User: The target is a bacterial plasmid stabilization system protein: MPAVVRPTSAACADLLAAHDWYEHQSPGLGKDFVRMADAAFAGITRQPLLFPPVHRGLRRVLLRRFPYAVYYRVDDDAIRVIAVLHTAMDLGRLGER
The starting design is an antibody Fv: VH: EVQLVESGGGLVQPGGSLRLSCAASGFTFSDYGMHWVRQAPGKGLEWVASISIYRGRTYYADSVKGRFTISADTSKNTAYLQMNSLRAEDTAVYYCARNSGPLTFWPDFDYWGQGTLVTVSS VL: DIQMTQSPSSLSASVGDRVTITCRASQSSEGFLAWYQQKPGKAPKLLIYSNNKLQSGVPSRFSGSRSGTDFTLTISSLQPEDFATYYCQQYFFWQIADLTFGQGTKVEIK

Predicted starting complex, target first:
Amino acid sequence: MPAVVRPTSAACADLLAAHDWYEHQSPGLGKDFVRMADAAFAGITRQPLLFPPVHRGLRRVLLRRFPYAVYYRVDDDAIRVIAVLHTAMDLGRLGER
Amino acid sequence: EVQLVESGGGLVQPGGSLRLSCAASGFTFSDYGMHWVRQAPGKGLEWVASISIYRGRTYYADSVKGRFTISADTSKNTAYLQMNSLRAEDTAVYYCARNSGPLTFWPDFDYWGQGTLVTVSS
Amino acid sequence: DIQMTQSPSSLSASVGDRVTITCRASQSSEGFLAWYQQKPGKAPKLLIYSNNKLQSGVPSRFSGSRSGTDFTLTISSLQPEDFATYYCQQYFFWQIADLTFGQGTKVEIK
Repeated sequence: MPAVVRPTSAACADLLAAHDWYEHQSPGLGKDFVRMADAAFAGITRQPLLFPPVHRGLRRVLLRRFPYAVYYRVDDDAIRVIAVLHTAMDLGRLGER
Repeated sequence: EVQLVESGGGLVQPGGSLRLSCAASGFTFSDYGMHWVRQAPGKGLEWVASISIYRGRTYYADSVKGRFTISADTSKNTAYLQMNSLRAEDTAVYYCARNSGPLTFWPDFDYWGQGTLVTVSS
Repeated sequence: DIQMTQSPSSLSASVGDRVTITCRASQSSEGFLAWYQQKPGKAPKLLIYSNNKLQSGVPSRFSGSRSGTDFTLTISSLQPEDFATYYCQQYFFWQIADLTFGQGTKVEIK
């Protein structure tokens, strides 16, 4: 069972962009966002297969408090987080990843 | 202003023990991770240990696993490195550092202390 | 574990020179790189994080880039205060694993 979470460069950019946007809206809000992402990543690490895939092996976990989802794949060697996107965004963007 | 101040370095014999302290100020201590990085005389930087206070998790380089223990006391805003079974190769300046992003999401180090020298010699 | 091989070990340069320092990762990964400057008797100072993002207060003559497993720090026009030792550090976003430093590059005045 892989215990290593490996966010892609795109997923890291997603998280940074969201953190910066929320922090700009209100000081400290970016940190709150990051705390919810941390809880989601920890949940994925503990139970990577808890929910069935939503699209072509891709799995999804929603953040608490924020309208964002973490999209990931479970590979033999790692759990690959491929995106952290607003829930209103077009899933077609995931195909480019 | 973010400040990190190490203390507790000194001369110790092989097999001995020493506890380093890193007093932190100027930021919310529990929002970040704290890290120890050492530098042997004339040598490069080597990561030693990390603690995520929020996650309650500790991490160690293989070279120190089982001998060193990192901990934190949030009431004193202080991280500690308990070093046991010290060896000559543990001789180094020990720096504490804070990671740049909240928790340990960005574990590059934006603030460092001045360092404290540990010498392990017969 | 990922090892970082930093090159060159040292270099001599004149004020105004363009200086390039490289760190090579032992394998391809989703890791990121930070660059630090260290002067004798002082703690390291963060220059670049996330491969190419400039830390606040760091002059724009410093830049970072990545091509595959090769990560580069460039100083576009070397200044007297830039004579120091430079270290790279590889890290993973979110997870503390494989926090490895390169062995350093000493930049000396010619």
How does it sit?

Advisor: Numbering each chain sequentially, heavy chain (HC) CDR-H3 and light chain (LC) CDR-L3 cover two target helices, around C12, L15, L16 and V34. At the edges, HC D31 forms salt bridges with target K31 and R35, and HC R55 with D38. The structures are computed, and each substitution's effect is inferred from a prediction model's score for the interface, not measured.

User: What does HC Y54I/R55E do?

Advisor: It is far inferior by the score. In CDR-H2, HC Y54 rests against target R35 while HC R55 pairs with D38. The mutant has no reliable pose. Glutamate facing an aspartate probably repels, though losing the ring may also matter.

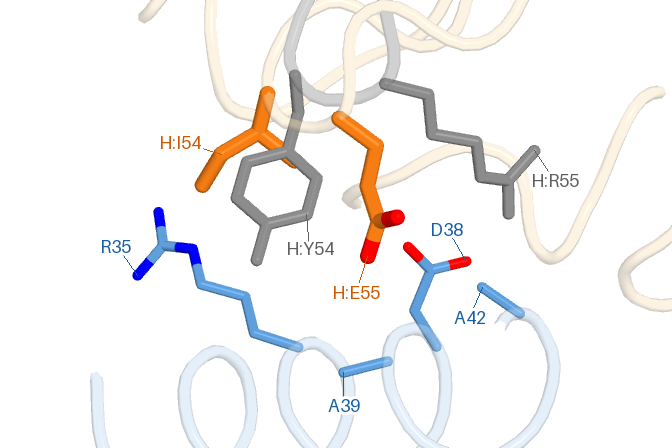
HC Y54I/R55E near target R35 and D38, with old side chains gray, new ones orange and target residues blue. In every panel, a dashed line is a polar contact in that particular model; the discussion ignores those that don't recur across predictions.

User: And HC R55H with LC F93T?

Advisor: This too scores as far inferior, and its placement is uncertain. Histidine, mostly neutral, is a poor substitute in the salt bridge to target D38. Threonine is probably too small to cover target P7, C12 and L15 as LC F93 does.

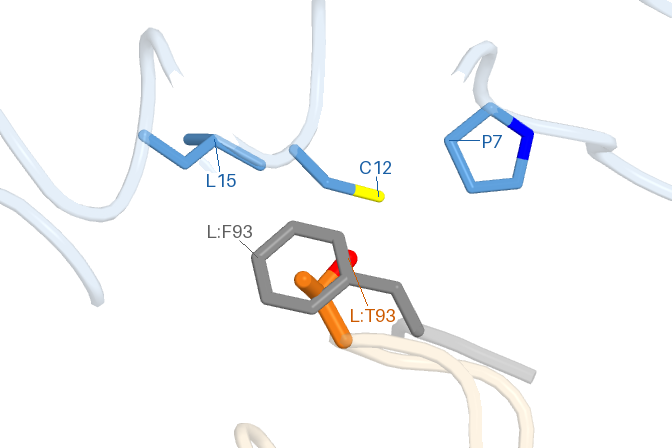
LC F93T beside target P7, C12 and L15.

User: What about HC L103K/F105V?

Advisor: The score makes it far inferior. These CDR-H3 residues both lie against target V34, with HC L103 also meeting R35, and HC F105 meeting L15, A37 and D38. No dependable pose emerges, plausibly because lysine brings positive charge near R35 and valine leaves hydrophobic surface uncovered.

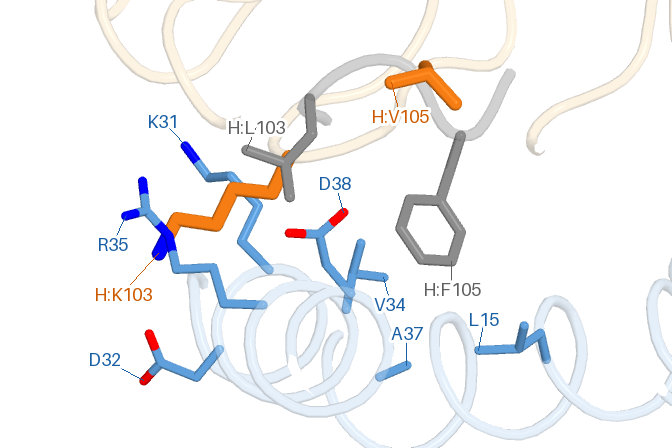
HC L103K/F105V laid onto the earlier design's pose, near target L15, V34, R35 and D38.

User: How does LC K53R/F92Y fare?

Advisor: It is superior by the score and becomes the current lead. In CDR-L2, LC R53 keeps the lysine's contact with target L16 and adds a salt bridge to D20, which its longer reach may allow. LC Y92 lies against R6 as phenylalanine did. The bridge is the likelier explanation, though neither substitution is tested alone.

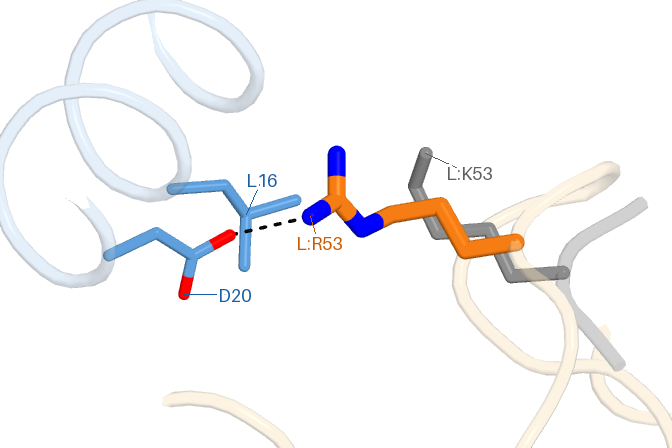
LC K53R with target L16 and D20.

User: What comes of HC L103Q with LC F93R?

Advisor: A far inferior score, with no trustworthy pose. In the current lead, HC L103 contacts target V34, R35 and D38, and LC F93 covers P7, C12 and L15. Polar replacements are probably costly to bury there.

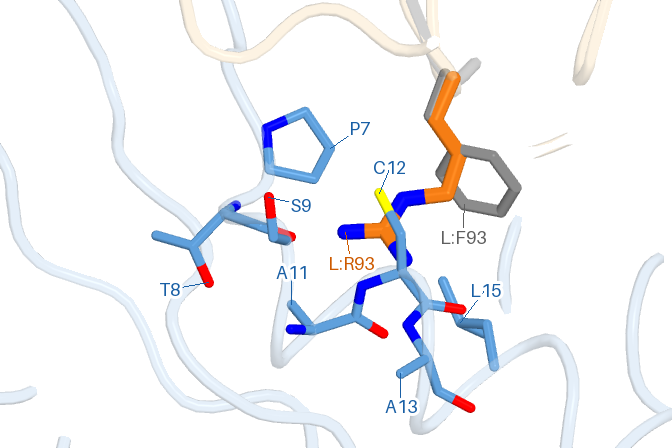
LC F93R laid onto the earlier design's pose, near target P7, C12 and L15.

User: And LC F32D/S50A?

Advisor: By the score it is far inferior to the current lead. LC F32 in CDR-L1 sits against target S9 and C12, whereas LC S50 only grazes L16. The mutant cannot be placed confidently. A carboxylate beside that uncharged patch seems a likelier cause than the lost serine hydroxyl.

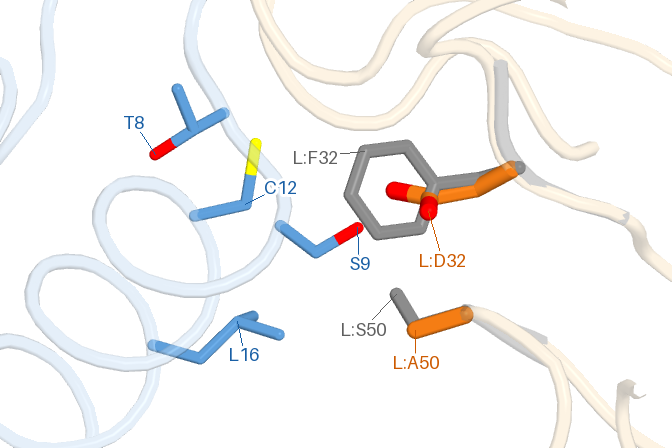
LC F32D/S50A laid onto the earlier design's pose, near target S9, C12 and L16.

User: How about HC P102R with LC F93Y?

Advisor: That mutant comes out far inferior, and its pose shifts. HC P102 lies against target K31 and V34, but arginine merely brushes H19 and D20. LC Y93 keeps C12 while losing P7 and L15, and the bridge from HC D31 to K31 breaks. Arginine may be unwelcome near K31, or the added hydroxyl may fit poorly.

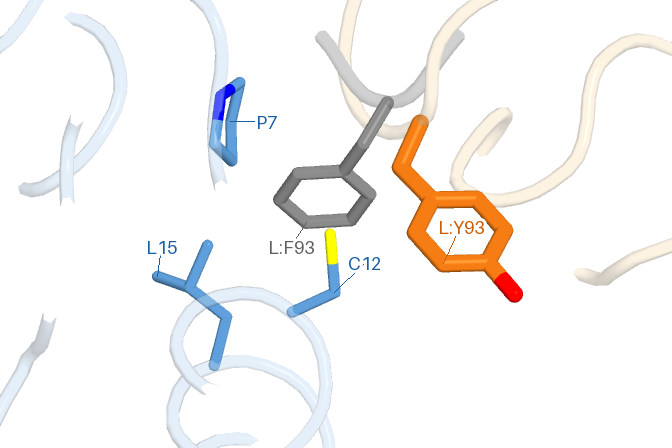
LC F93Y with target P7, C12 and L15.

User: What happens with HC W106L and LC E30D?

Advisor: The score rates the pair superior, making it the current lead. LC E30 hardly reaches the target, yet the shorter aspartate contacts T8, hydrogen-bonds to the S9 side chain and backbone, and bridges to R80. It seems well suited to the start of this helix. HC L106 keeps target L16 but gives up H19 and V34, while HC F105 trades A37 and D38 for L16 and H19. Either the new bonds or this repacking could be responsible.

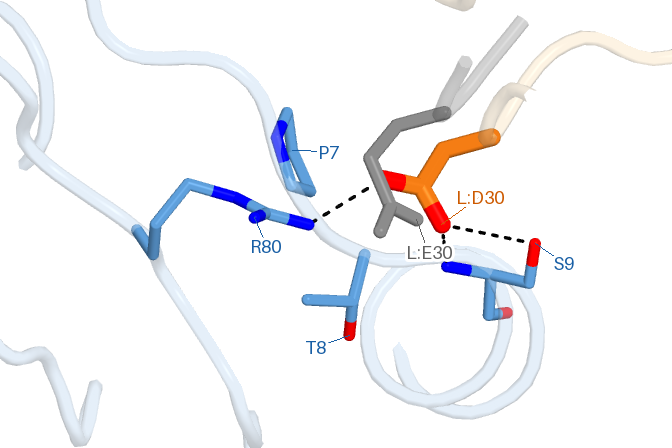
LC E30D among target P7, T8, S9 and R80.

User: And HC R57N/L103G?

Advisor: Far inferior by the score, with a displaced pose. HC position 57 has no consistent target contact either way. HC L103 lies against target K31, V34 and R35, whereas glycine only skims D38. The missing side chain and a more flexible loop are the probable causes.

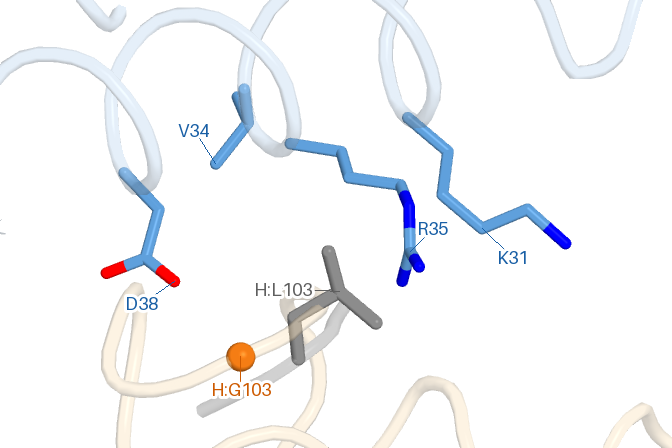
HC L103G near target K31, V34, R35 and D38.

User: What does LC F32L/F93M give?

Advisor: A superior score, so it takes over as the current lead. LC L32 gives up the ring's contacts with target S9 and C12. However, LC M93 reaches C12, L15 and L16, where phenylalanine in the preceding lead meets only C12. Flexible, nonpolar methionine may follow the helix surface better. LC W94 also gains contact with D38.

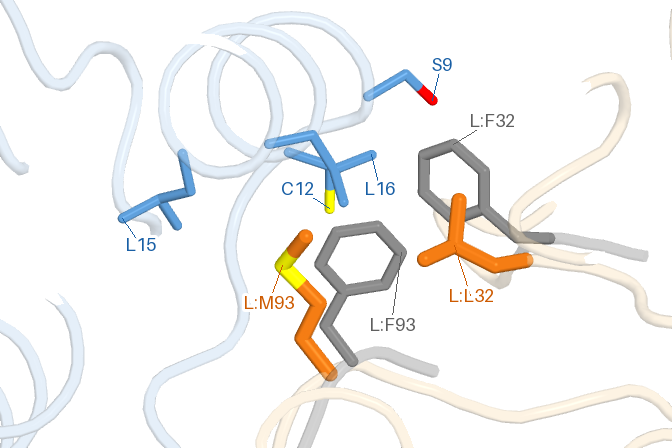
LC F32L/F93M beside target S9, C12, L15 and L16.

User: And LC I96L/L99I?

Advisor: This mutant is superior by the score and is carried forward as the current lead. Neither CDR-L3 position touches the target steadily, before or after, so direct contacts do not explain it. The effect may be indirect: HC D31 gains a bridge to target R35, HC R55 a hydrogen bond to the D38 backbone, and HC P102 contact with V34, although HC L103 loses K31.

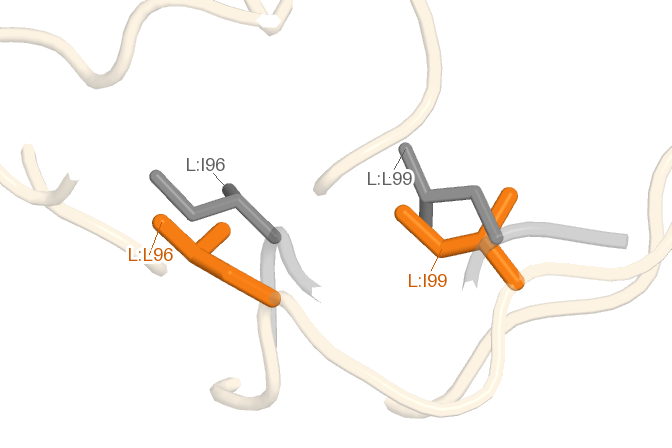
LC I96L/L99I, with no target residue close enough to draw.

User: What of HC R55K with LC S50A?

Advisor: The score is about level, so the current lead stays. Lysine keeps the bridge to target D38, dropping both the backbone hydrogen bond and arginine's close approach to the like-charged R46. LC A50 contacts L16 as serine does, while LC D98 loses its bridge to R6. Either positive residue appears to serve at HC 55, and the tolerance of S50A points to F32D in the earlier pairing.

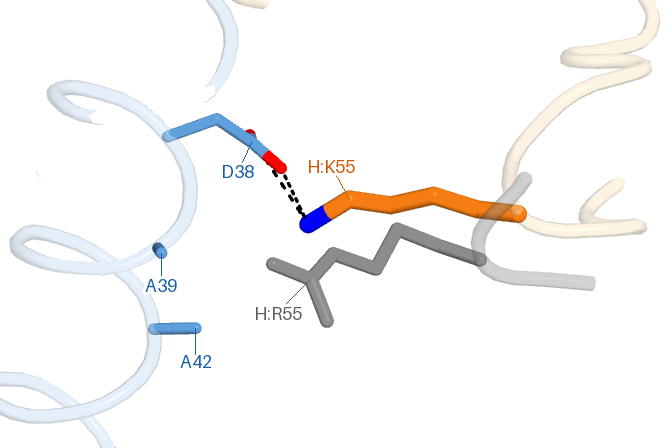
HC R55K near target D38, A39 and A42.

User: How does HC D31R/T104G compare?

Advisor: It is inferior by the score. In CDR-H1, HC D31 bridges to target K31 and R35; arginine forfeits both and puts positive charge near R35. HC T104 only grazes D38 and glycine makes no steady contact, so the charge reversal probably matters more.

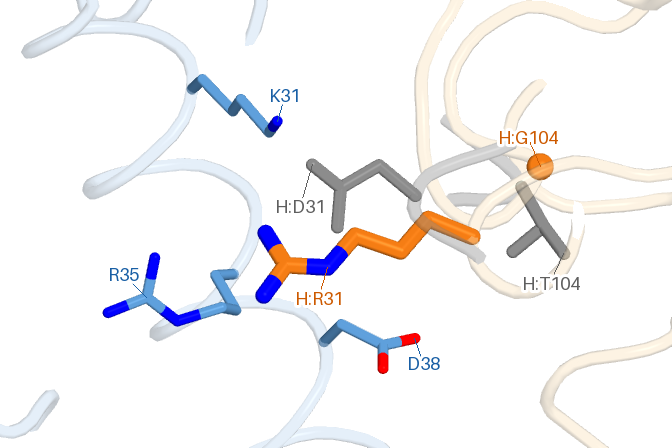
HC D31R/T104G near target K31, R35 and D38.

User: And HC P102R with LC W94H?

Advisor: The score places it inferior to the current lead. HC R102 loses target V34 and sits against the like-charged K31. LC W94 spans L15, V34, A37, D38 and F41 and hydrogen-bonds to D38; the smaller histidine retains only packing with D38 and F41. A new hydrogen bond from HC Y54 to D38 apparently cannot compensate.

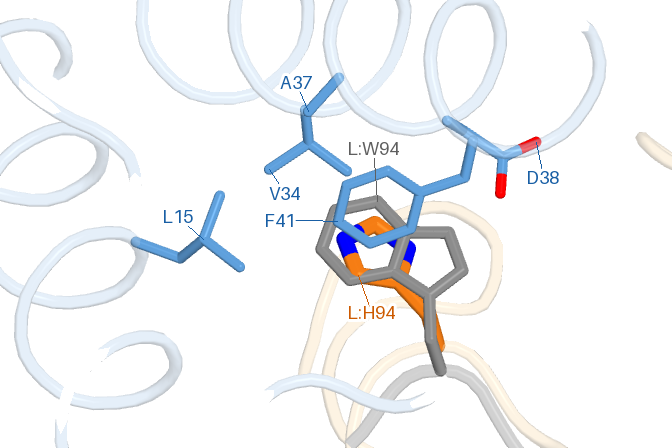
LC W94H with target L15, V34, A37, D38 and F41.

User: What about LC M93F/Q95V?

Advisor: It proves far inferior by the score. Phenylalanine meets target C12, L15 and L16 just as methionine does, and LC 95 only brushes R6 either way, losing a faint touch on V4. These contacts do not explain so large a drop. The fit may be disturbed more widely, since HC R55, P102 and L103 each lose an interaction.

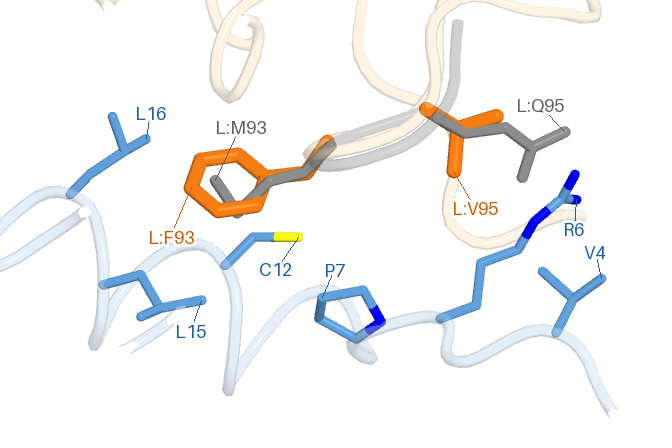
LC M93F/Q95V near target V4, R6, C12, L15 and L16.

User: Which design is best overall?

Advisor: The one carrying HC W106L and LC E30D/F32L/K53R/F92Y/F93M/I96L/L99I. It is far superior to the start by the score, with a confidently predicted interface.
Its sequence is: VH: EVQLVESGGGLVQPGGSLRLSCAASGFTFSDYGMHWVRQAPGKGLEWVASISIYRGRTYYADSVKGRFTISADTSKNTAYLQMNSLRAEDTAVYYCARNSGPLTFLPDFDYWGQGTLVTVSS VL: DIQMTQSPSSLSASVGDRVTITCRASQSSDGLLAWYQQKPGKAPKLLIYSNNRLQSGVPSRFSGSRSGTDFTLTISSLQPEDFATYYCQQYYMWQLADITFGQGTKVEIK

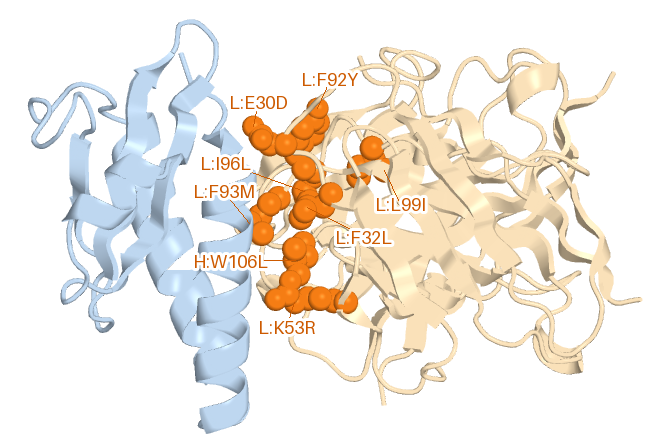
The final complex, with the target pale blue, the binder pale orange and side chains that differ from the start as orange spheres.

User: What does this target want from a binder?

Advisor: The predictions favor a hydrophobic center over target C12, L15, L16, V34 and F41, supplied by LC M93 and W94 and HC F105 and L106, with HC P102 and L103 against the helix running from K31 to D38. Fit seems to matter more than bulk, since leucine can replace the rings at HC 106 and LC 32.

Around that center they favor complementary charges: aspartate at HC 31 for target K31 and R35, aspartate at LC 30 for S9 and R80, arginine at LC 53 for D20, and arginine or lysine at HC 55 for D38.

They disfavor reversing the charge at HC 31 or 55, arginine at HC 102, aspartate at LC 32, polar residues at HC 103 or LC 93, and shrinking HC 103, HC 105 or LC 94. Because every substitution comes paired with another, each of these preferences remains an inference.